The target is a bacterial MOSC domain-containing protein.

Target sequence: MSTVVSQPAQEHRVVPAWTGVIRHLHITPRAFLPMESFQELTLVAGKGIVGDRYLLGHEQGFYSHKPEEGRQITLFEIETLEALQRDAGIEMLPQEHRRNVTVQGVPLNHLVGRRFWLGGALLEATRLSTPCRHIEEILDKAVFDPMINRAGLNCRILQGGTIRVGDIVREA

Starting binder sequence: REKAYFRFKVKEVRELMGIKKKKLTFSELKEYVKKIVEKKGFKLIQMVPSGYADEDEEEGEKLFSPDAEFGEDDEIDVLAVRQ

Here is the predicted structure of the unmutated complex.
């Protein structure tokens, strides 16, 4: 039986201020189909992205499928793609990670449980995305291990709106 | 690698495999679909019920039981790659 020992409260360092930007937007209307690139997307609070599989899917299929409330929109750091090229010589394109929004300059791993603005939309990060076990076989690229803990961020949409490539990303 | 995206009704899988029983579990259906795509020169990568959005088997499998049964009019979406 484990005993929890409380420690004196420590002042937590605030993550340094950051400001990021949307670099790519991608959706697809159903599982597995190629991701399509857009200059703007419409986000619907509590639901997902207009035209995206997470918003569209739950009335088809075996179970009554409702989109997971914590995975209405997904984000990915462009810096992970840059690291794959830098560290392993592997080119992975933004549509290949299959997340909706590729951002630059946003420390996604530090945002779990926090709220942030994605352009004019307000999101709440819920958990880190898990890399797909089949991704190496699908892409014929050794990208799985480098993406562990860097494979994106699942979010819910608290306030919707239109987002565009080039929009600013900042903590709320 | 060449990717193939299939959509099958359970009825079609049963007819292709000569299966008499009308309801199949997810596990049974996956084994049959694997054989069907292999005969076409593909390797089965992933399968989900149609309309299901999650593509990661770990996350997707939390949402349905492999023992859940599929009826004749149910559909499945399949990702396969050329061998």
């Amino acid at each position: 039986m484990s005993t929890v020992v409380s420690q004196p409260a420590q002042e937590h360092r605030v993550v340094p201020a950051w400001t990021g930007v949307i670099r790519h937007l991608h959706i697809t209307p159903r599982a597995f189909l190629p991701m399509e690139s857009f200059q703007e997307l419409t986000l619907v609070a509590g639901k997902g992205i207009v035209g995206d599989r997470y918003l569209l899917g739950h009335e088809q299929g075996f179970y009554s499928h409702k989109p997971e409330e914590g995975r209405q929109i997904t984000l990915f750091e462009i810096e992970t793609l840059e690291a794959l090229q830098r560290d392993a010589g592997i080119e992975m394109l933004p549509q290949e990670h299959r997340r909706n929004v590729t951002v630059q300059g946003v420390p996604l791993n530090h945002l779990v449980g926090r709220r942030f603005w994605l352009g004019g939309a307000l999101l709440e990060a819920t958990r880190l995305s898990t890399p797909c076990r089949h991704i190496e076989e699908i892409l014929d690229k050794a990208v799985f291990d480098p993406m562990i803990n860097r494979a994106g961020l699942n979010c819910r949409i608290l306030q919707g709106g239109t987002i565009r490539v080039g929009d600013i990303v900042r903590e709320a | 690698r060449e990717k193939a995206y299939f959509r099958f009704k359970v009825k079609e899988v049963r007819e292709l495999m000569g299966i008499k029983k009308k309801k199949l579990t997810f596990s049974e259906l996956k084994e049959y679909v694997k054989k069907i795509v292999e005969k076409k020169g593909f390797k089965l990568i992933q399968m989900v019920p149609s309309g299901y959005a999650d593509e990661d088997e770990e996350e997707g499998e939390k949402l349905f039981s492999p023992d859940a049964e599929f009826g004749e009019d149910d559909e499945i979406d399949v990702l396969a790659v050329r061998q």

However plausible they seem, the structures and binding effects described here are computed predictions, and none has been measured.

## Mutant 1: the central loop

The binder's central loop receives Y52->E and E55->D. Y52 rests against the target's H65, while E55 contacts target A31 and F32, hydrogen-bonds to the F32 backbone and forms salt bridges with R53 and R98.

Predicted affinity increases, and this mutant becomes the baseline. D55 keeps the glutamate's contacts, whereas E52 only grazes the target. Binder A53 and D56 gain polar contacts with target R53, and D56 also with Y54. The shorter acid may draw the loop closer, though the two mutations' contributions cannot be separated.

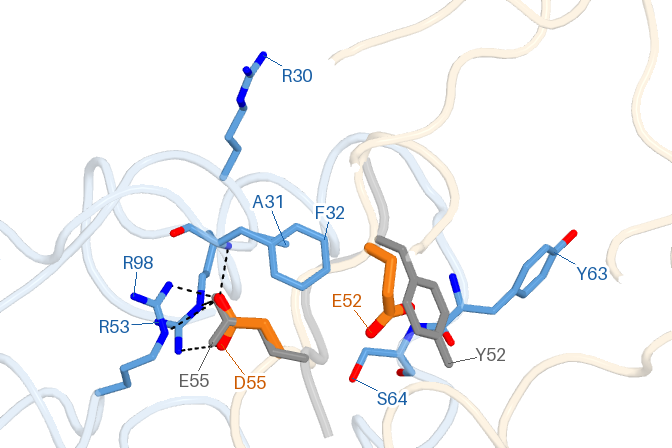
E55->D and Y52->E near target F32, R53, Y63 and R98, with old side chains gray, new ones orange and target residues blue. Only one of the repeated predictions is pictured each time, with dashes for its possible hydrogen bonds; the text goes by what most predictions agree on, which may be fewer bonds.

## Mutant 2: strand, loop and helix

Here the binder carries K3->W, D55->R and E58->V. K3, in the first strand, contacts target I138; D55 pairs with target R53 and R98; and E58, in the third helix, pairs with target R133.

Predicted affinity decreases sharply, so the baseline stands. The mutant cannot be placed reliably on the target. Removing two acids and putting an arginine opposite arginines plausibly causes repulsion, but no single mutation can be blamed.

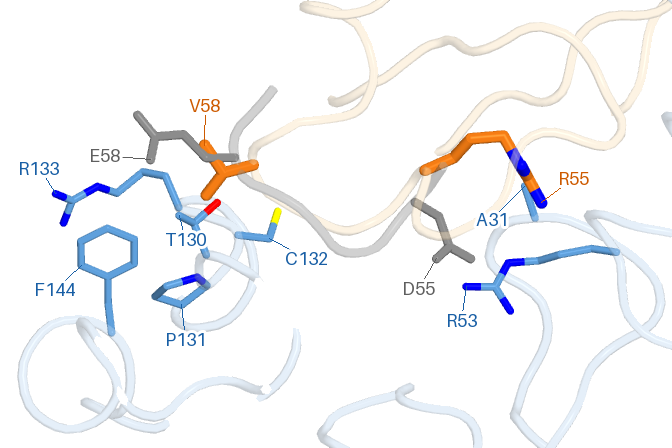
D55->R and E58->V with target R53, T130, P131 and R133.

## Mutant 3: position 59

E59->I replaces a glutamate in the binder's third helix that has no stable contact with the target.

Predicted affinity is essentially unchanged, and the mutation is not kept. I59 merely brushes target R127 and T130, so in this pose there seems to be little to lose or gain.

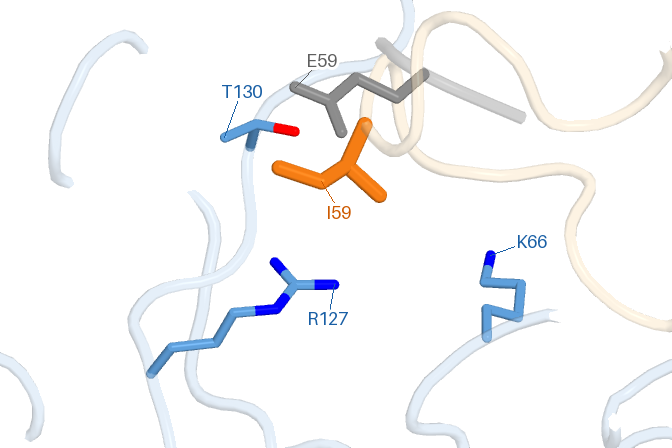
E59->I near target R127 and T130.

## Mutant 4: positions 1 and 57

R1->H alters the binder's first residue, which makes no lasting contact, and E57->S alters its third helix. E57 forms salt bridges with target R71 and R127, lies against S129 and hydrogen-bonds to the T130 backbone.

The result is a large decrease in predicted affinity, and both mutations are discarded. H1 hardly reaches target D140, and S57 makes only glancing contacts. The loss of both salt bridges to a short, neutral serine is the likelier cause, although it is not tested alone.

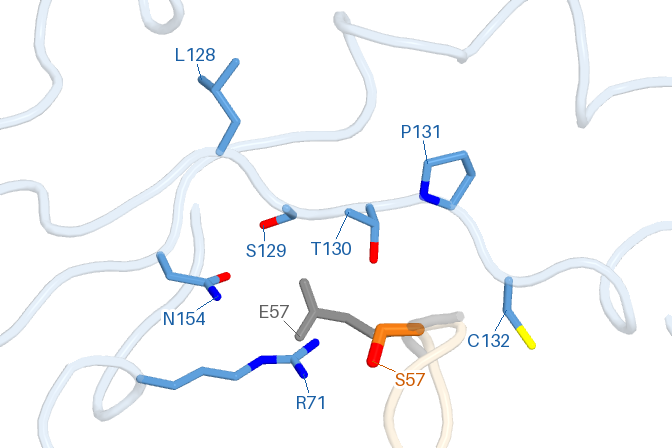
E57->S among target R71, S129, T130 and P131.

## Mutant 5: position 43

K43->Y changes a lysine in the binder's second strand that lies against target E137 and forms a salt bridge with it.

This one mutation greatly decreases predicted affinity and is rejected. Y43 scarcely meets E137, and the binder shifts: its D54 reaches target A31 and F32, while its I45 leaves I138 and its A53 leaves R53. The charge pair probably helps to position this edge of the interface.

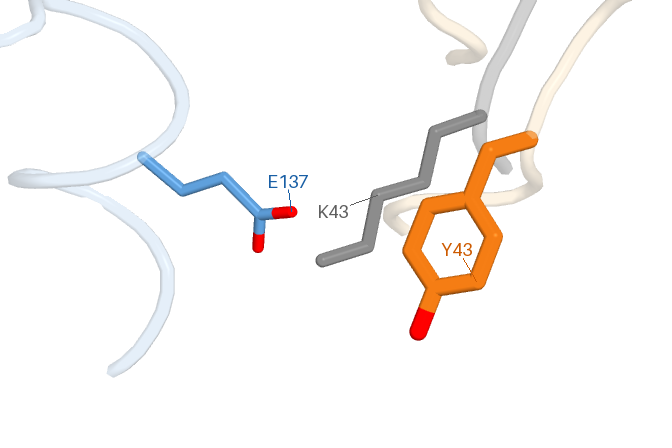
K43->Y opposite target E137.

## Mutant 6: a strand and two helices

The binder mutations are M17->L, Q46->D and G60->L. Q46, in the second strand, sits against target F32 and H134. Neither M17 in the first helix nor G60 in the third has a persistent contact.

With all three, predicted affinity increases, giving a new baseline. D46 keeps the glutamine's contacts and adds a hydrogen bond to target H134, L60 settles against target C132, and L17 stays out of the interface.

The pose also shifts, bringing binder D54 onto target A31 and F32. A similar move accompanied the decrease in mutant 5, so the new hydrogen bond and nonpolar contact are more plausible sources of the gain, though neither is isolated.

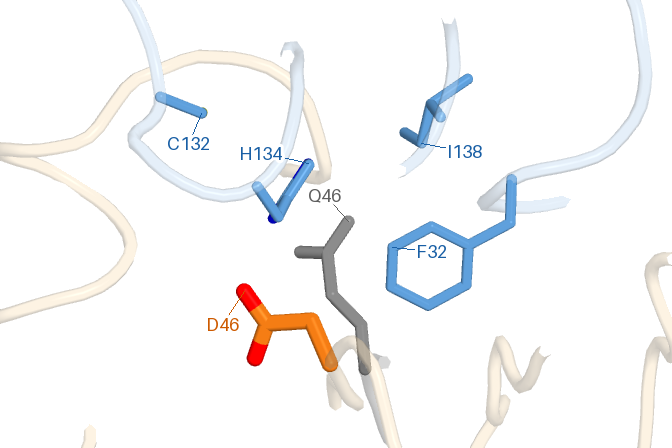
Q46->D with target F32 and H134.

## Mutant 7: position 59 in the shifted pose

E59->I is now made on the new baseline, where binder E59 forms a salt bridge with target R127, touches R71 and lies near the like-charged E68.

Predicted affinity decreases, and the glutamate is retained. I59 contacts target E68 and R71 but cannot pair with R127, a loss that apparently outweighs any relief from repulsion. The contrast with mutant 3 suggests that a residue's value depends on where the pose puts it.

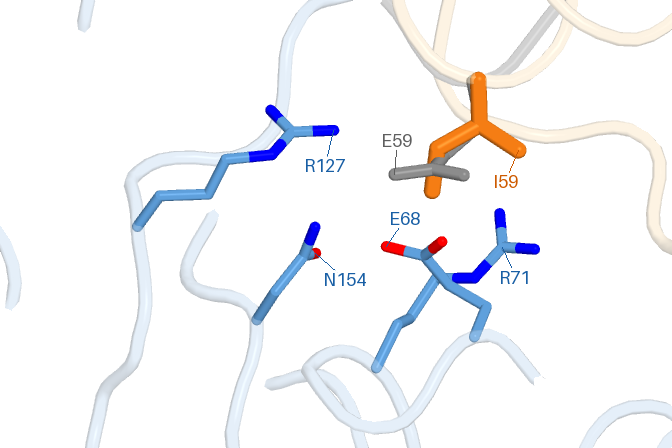
E59->I among target E68, R71 and R127.

## Mutant 8: positions 55 and 59

This mutant combines D55->W and E59->D. In the current pose, binder D55 pairs with target R53 and R99 and hydrogen-bonds to Y54, while binder E59 pairs with R127.

A steep decrease in predicted affinity leaves the baseline in place. D59 still pairs with target R127 and adds R71, but W55 only leans on R71, and binder D46 and D54 lose their hydrogen bonds to H134. The bulky, uncharged tryptophan is therefore the stronger suspect.

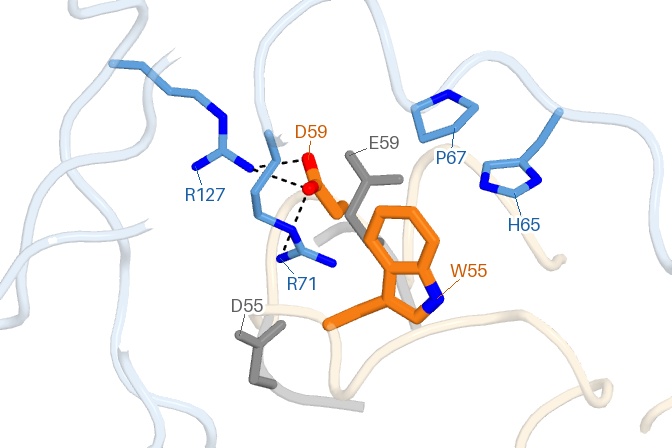
D55->W and E59->D near target R71 and R127, with the old binder superimposed on the new pose.

## Mutant 9: position 68

A68->V enlarges a binder loop residue that only just reaches target Y63.

Predicted affinity increases, and V68 is carried forward. The valine has no stable target contact, so its own interactions do not explain the gain. Elsewhere, binder S50 gains a backbone hydrogen bond with target F62 and binder E59 lies more closely against R127, although a few other contacts disappear. The effect may be indirect, through the loop's shape.

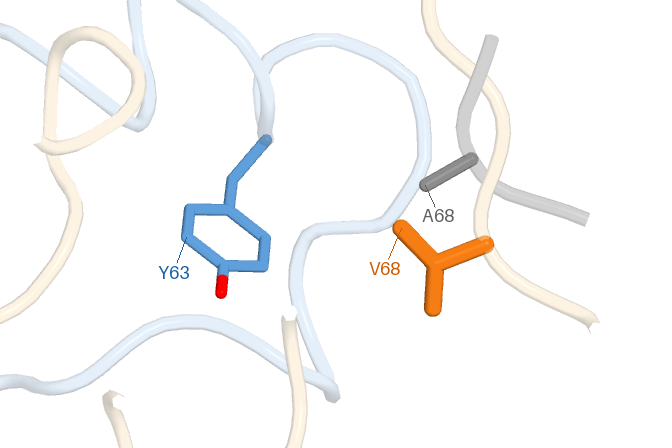
A68->V near target Y63.

## Mutant 10: position 7

R7->E reverses a charge in the binder's first strand, where R7 lies against the like-charged target R30.

There is no appreciable change in predicted affinity, and R7 stays. Both E7 and binder E75 form salt bridges with R30, so the contacts alone would suggest a gain. Perhaps these pairs barely repay the cost of displacing water from the charges.

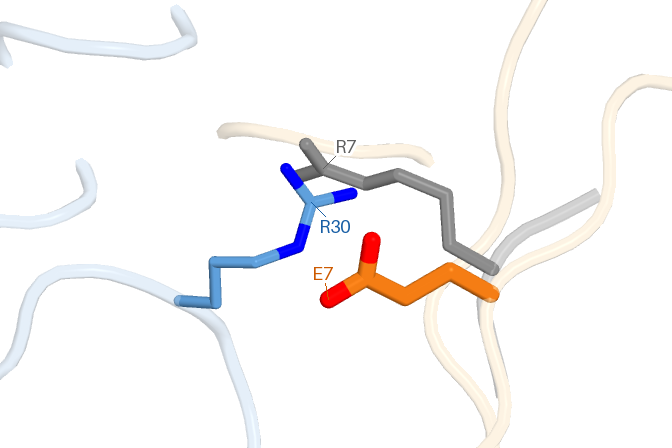
R7->E beside target R30.

## Mutant 11: positions 48, 56 and 57

The binder takes V48->F, D56->N and E57->Y. V48, in the second strand, touches target F32. D56, in the central loop, pairs with target R71 and R127 and hydrogen-bonds to T130, while E57 contacts T130, C132 and the R133 backbone.

Predicted affinity decreases markedly, and none of the three is kept. F48 still touches F32 and Y57 lies against C132 and R133, but N56 retains only a contact with R71. Nonpolar packing seems a poor substitute for the lost salt bridges and hydrogen bonds.

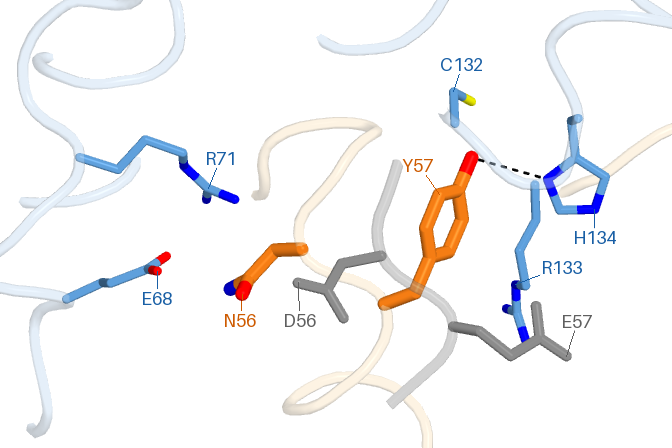
E57->Y and D56->N near target R71, C132 and R133, with the old binder superimposed on the new pose.

## Mutant 12: the second and third strands

V48->R and D77->E lengthen two binder side chains. V48 rests on target F32, and D77 touches A31 and pairs with R30.

The baseline holds, because predicted affinity decreases substantially. R48 still contacts F32, E77 keeps the salt bridge, and binder L60 loses target C132. These modest changes do not account for so large an effect, though adding a positive charge near an arginine-rich surface may contribute.

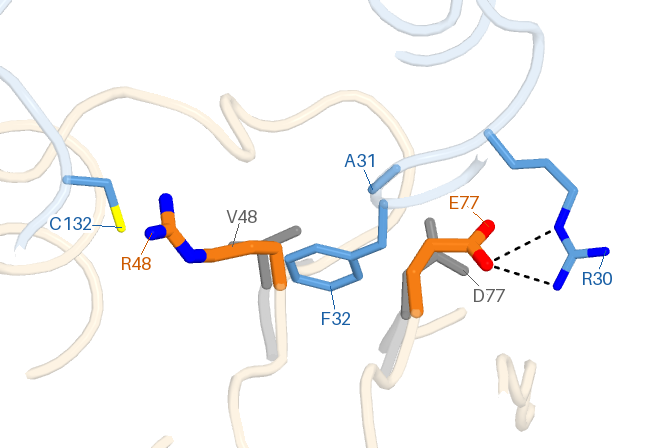
D77->E and V48->R near target R30, A31 and F32.

## Mutant 13: positions 58, 59 and 78

E58->L and E59->H replace two binder helix acids that both pair with target R127; E58 also contacts T130. V78->I changes a third-strand residue that grazes target F32.

Together they cause a large decrease in predicted affinity and are set aside. The pose shifts, with L58 contacting target T130, P131 and R133, H59 just reaching R133, and I78 remaining marginal. Both salt bridges to R127 are gone, which probably loosens the helix from its position.

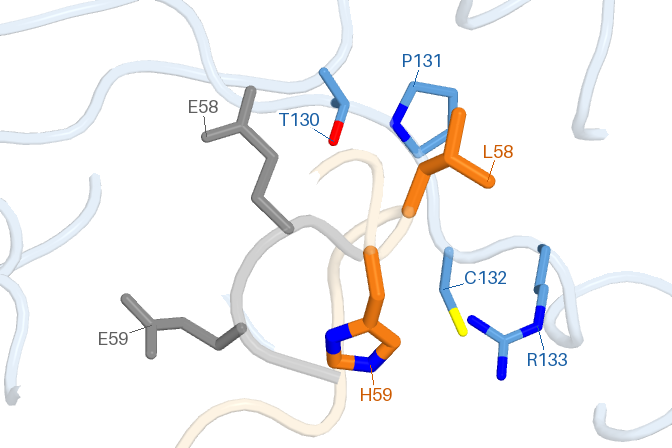
E58->L and E59->H near target T130, P131 and R133, with the old binder superimposed on the new pose.

## Mutant 14: positions 51, 54 and 79

The binder mutations are G51->I, D54->F and L79->F. G51, in the central loop, skims target R53, Y54 and G57. D54 pairs with target R53 and R98 and hydrogen-bonds to the F32 backbone, while L79, in the third strand, lies against F32 and I138.

Predicted affinity decreases strongly, and the baseline is kept. All three larger residues find target contacts: I51 with G57 and F62, F54 with F32, R98, H134 and I138, and F79 with F32, E137 and I138. However, the D54 salt bridges vanish, the pose moves and binder K43 loses its pairing with E137. The added bulk appears to displace more valuable polar interactions.

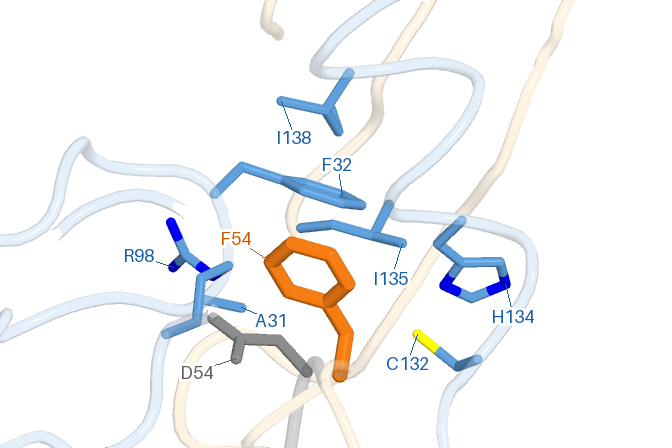
D54->F among target F32, R98, H134 and I138.

## Mutant 15: positions 54 and 55

D54->A and D55->L neutralize adjacent acids in the binder's central loop. Between them, these aspartates pair with target R53, R71, R98 and R99 and hydrogen-bond to F32, H134 and Y54.

Again predicted affinity decreases greatly, and the mutant is dropped. A54 makes only a backbone hydrogen bond to target R71, which L55 scarcely touches. Since even a modestly sized nonpolar pair fares poorly, charge and hydrogen bonding probably matter here as well as size.

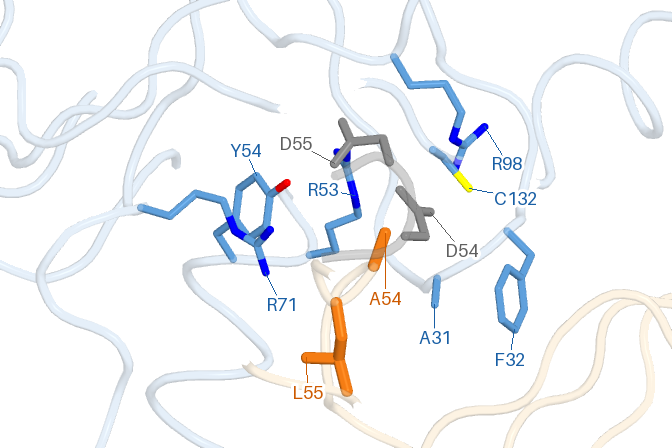
D54->A and D55->L near target F32, R53, R71 and R98.

## The resulting design

The best design is mutant 9, which carries M17->L, Q46->D, Y52->E, E55->D, G60->L and A68->V. Its interface is modelled with confidence, and its predicted affinity is far higher than that of the starting binder.

Final binder sequence: REKAYFRFKVKEVRELLGIKKKKLTFSELKEYVKKIVEKKGFKLIDMVPSGEADDDEEELEKLFSPDVEFGEDDEIDVLAVRQ

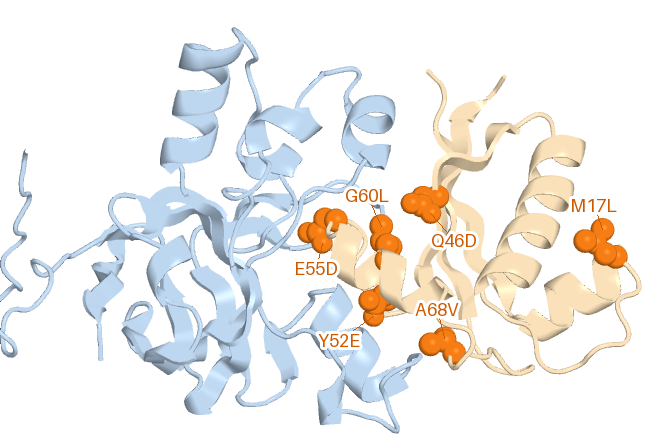
The final complex, with the target pale blue, the binder pale orange and side chains that differ from the start as orange spheres.

Above all, the predictions favor an acidic stretch at binder positions 54 to 59. Aspartates at 54 and 55 engage target R53, R71, R98 and R99, while D56, E58 and E59 converge on R127, and E57 follows the target backbone from T130 to R133. Every mutant that removes an engaged acid here has lower predicted affinity, although most carry other mutations too.

Around this stretch, the favored binder has a lysine at 43 for target E137 and an aspartate at 46 for H134. It places aliphatic residues at 48 and 79 against F32 and a leucine at 60 against C132, with valine at 68 apparently helping indirectly. The predictions argue against positive or nonpolar replacements for the engaged acids, and against combining bulky substitutions near F32. Extra charge pairing with target R30 brings no predicted benefit.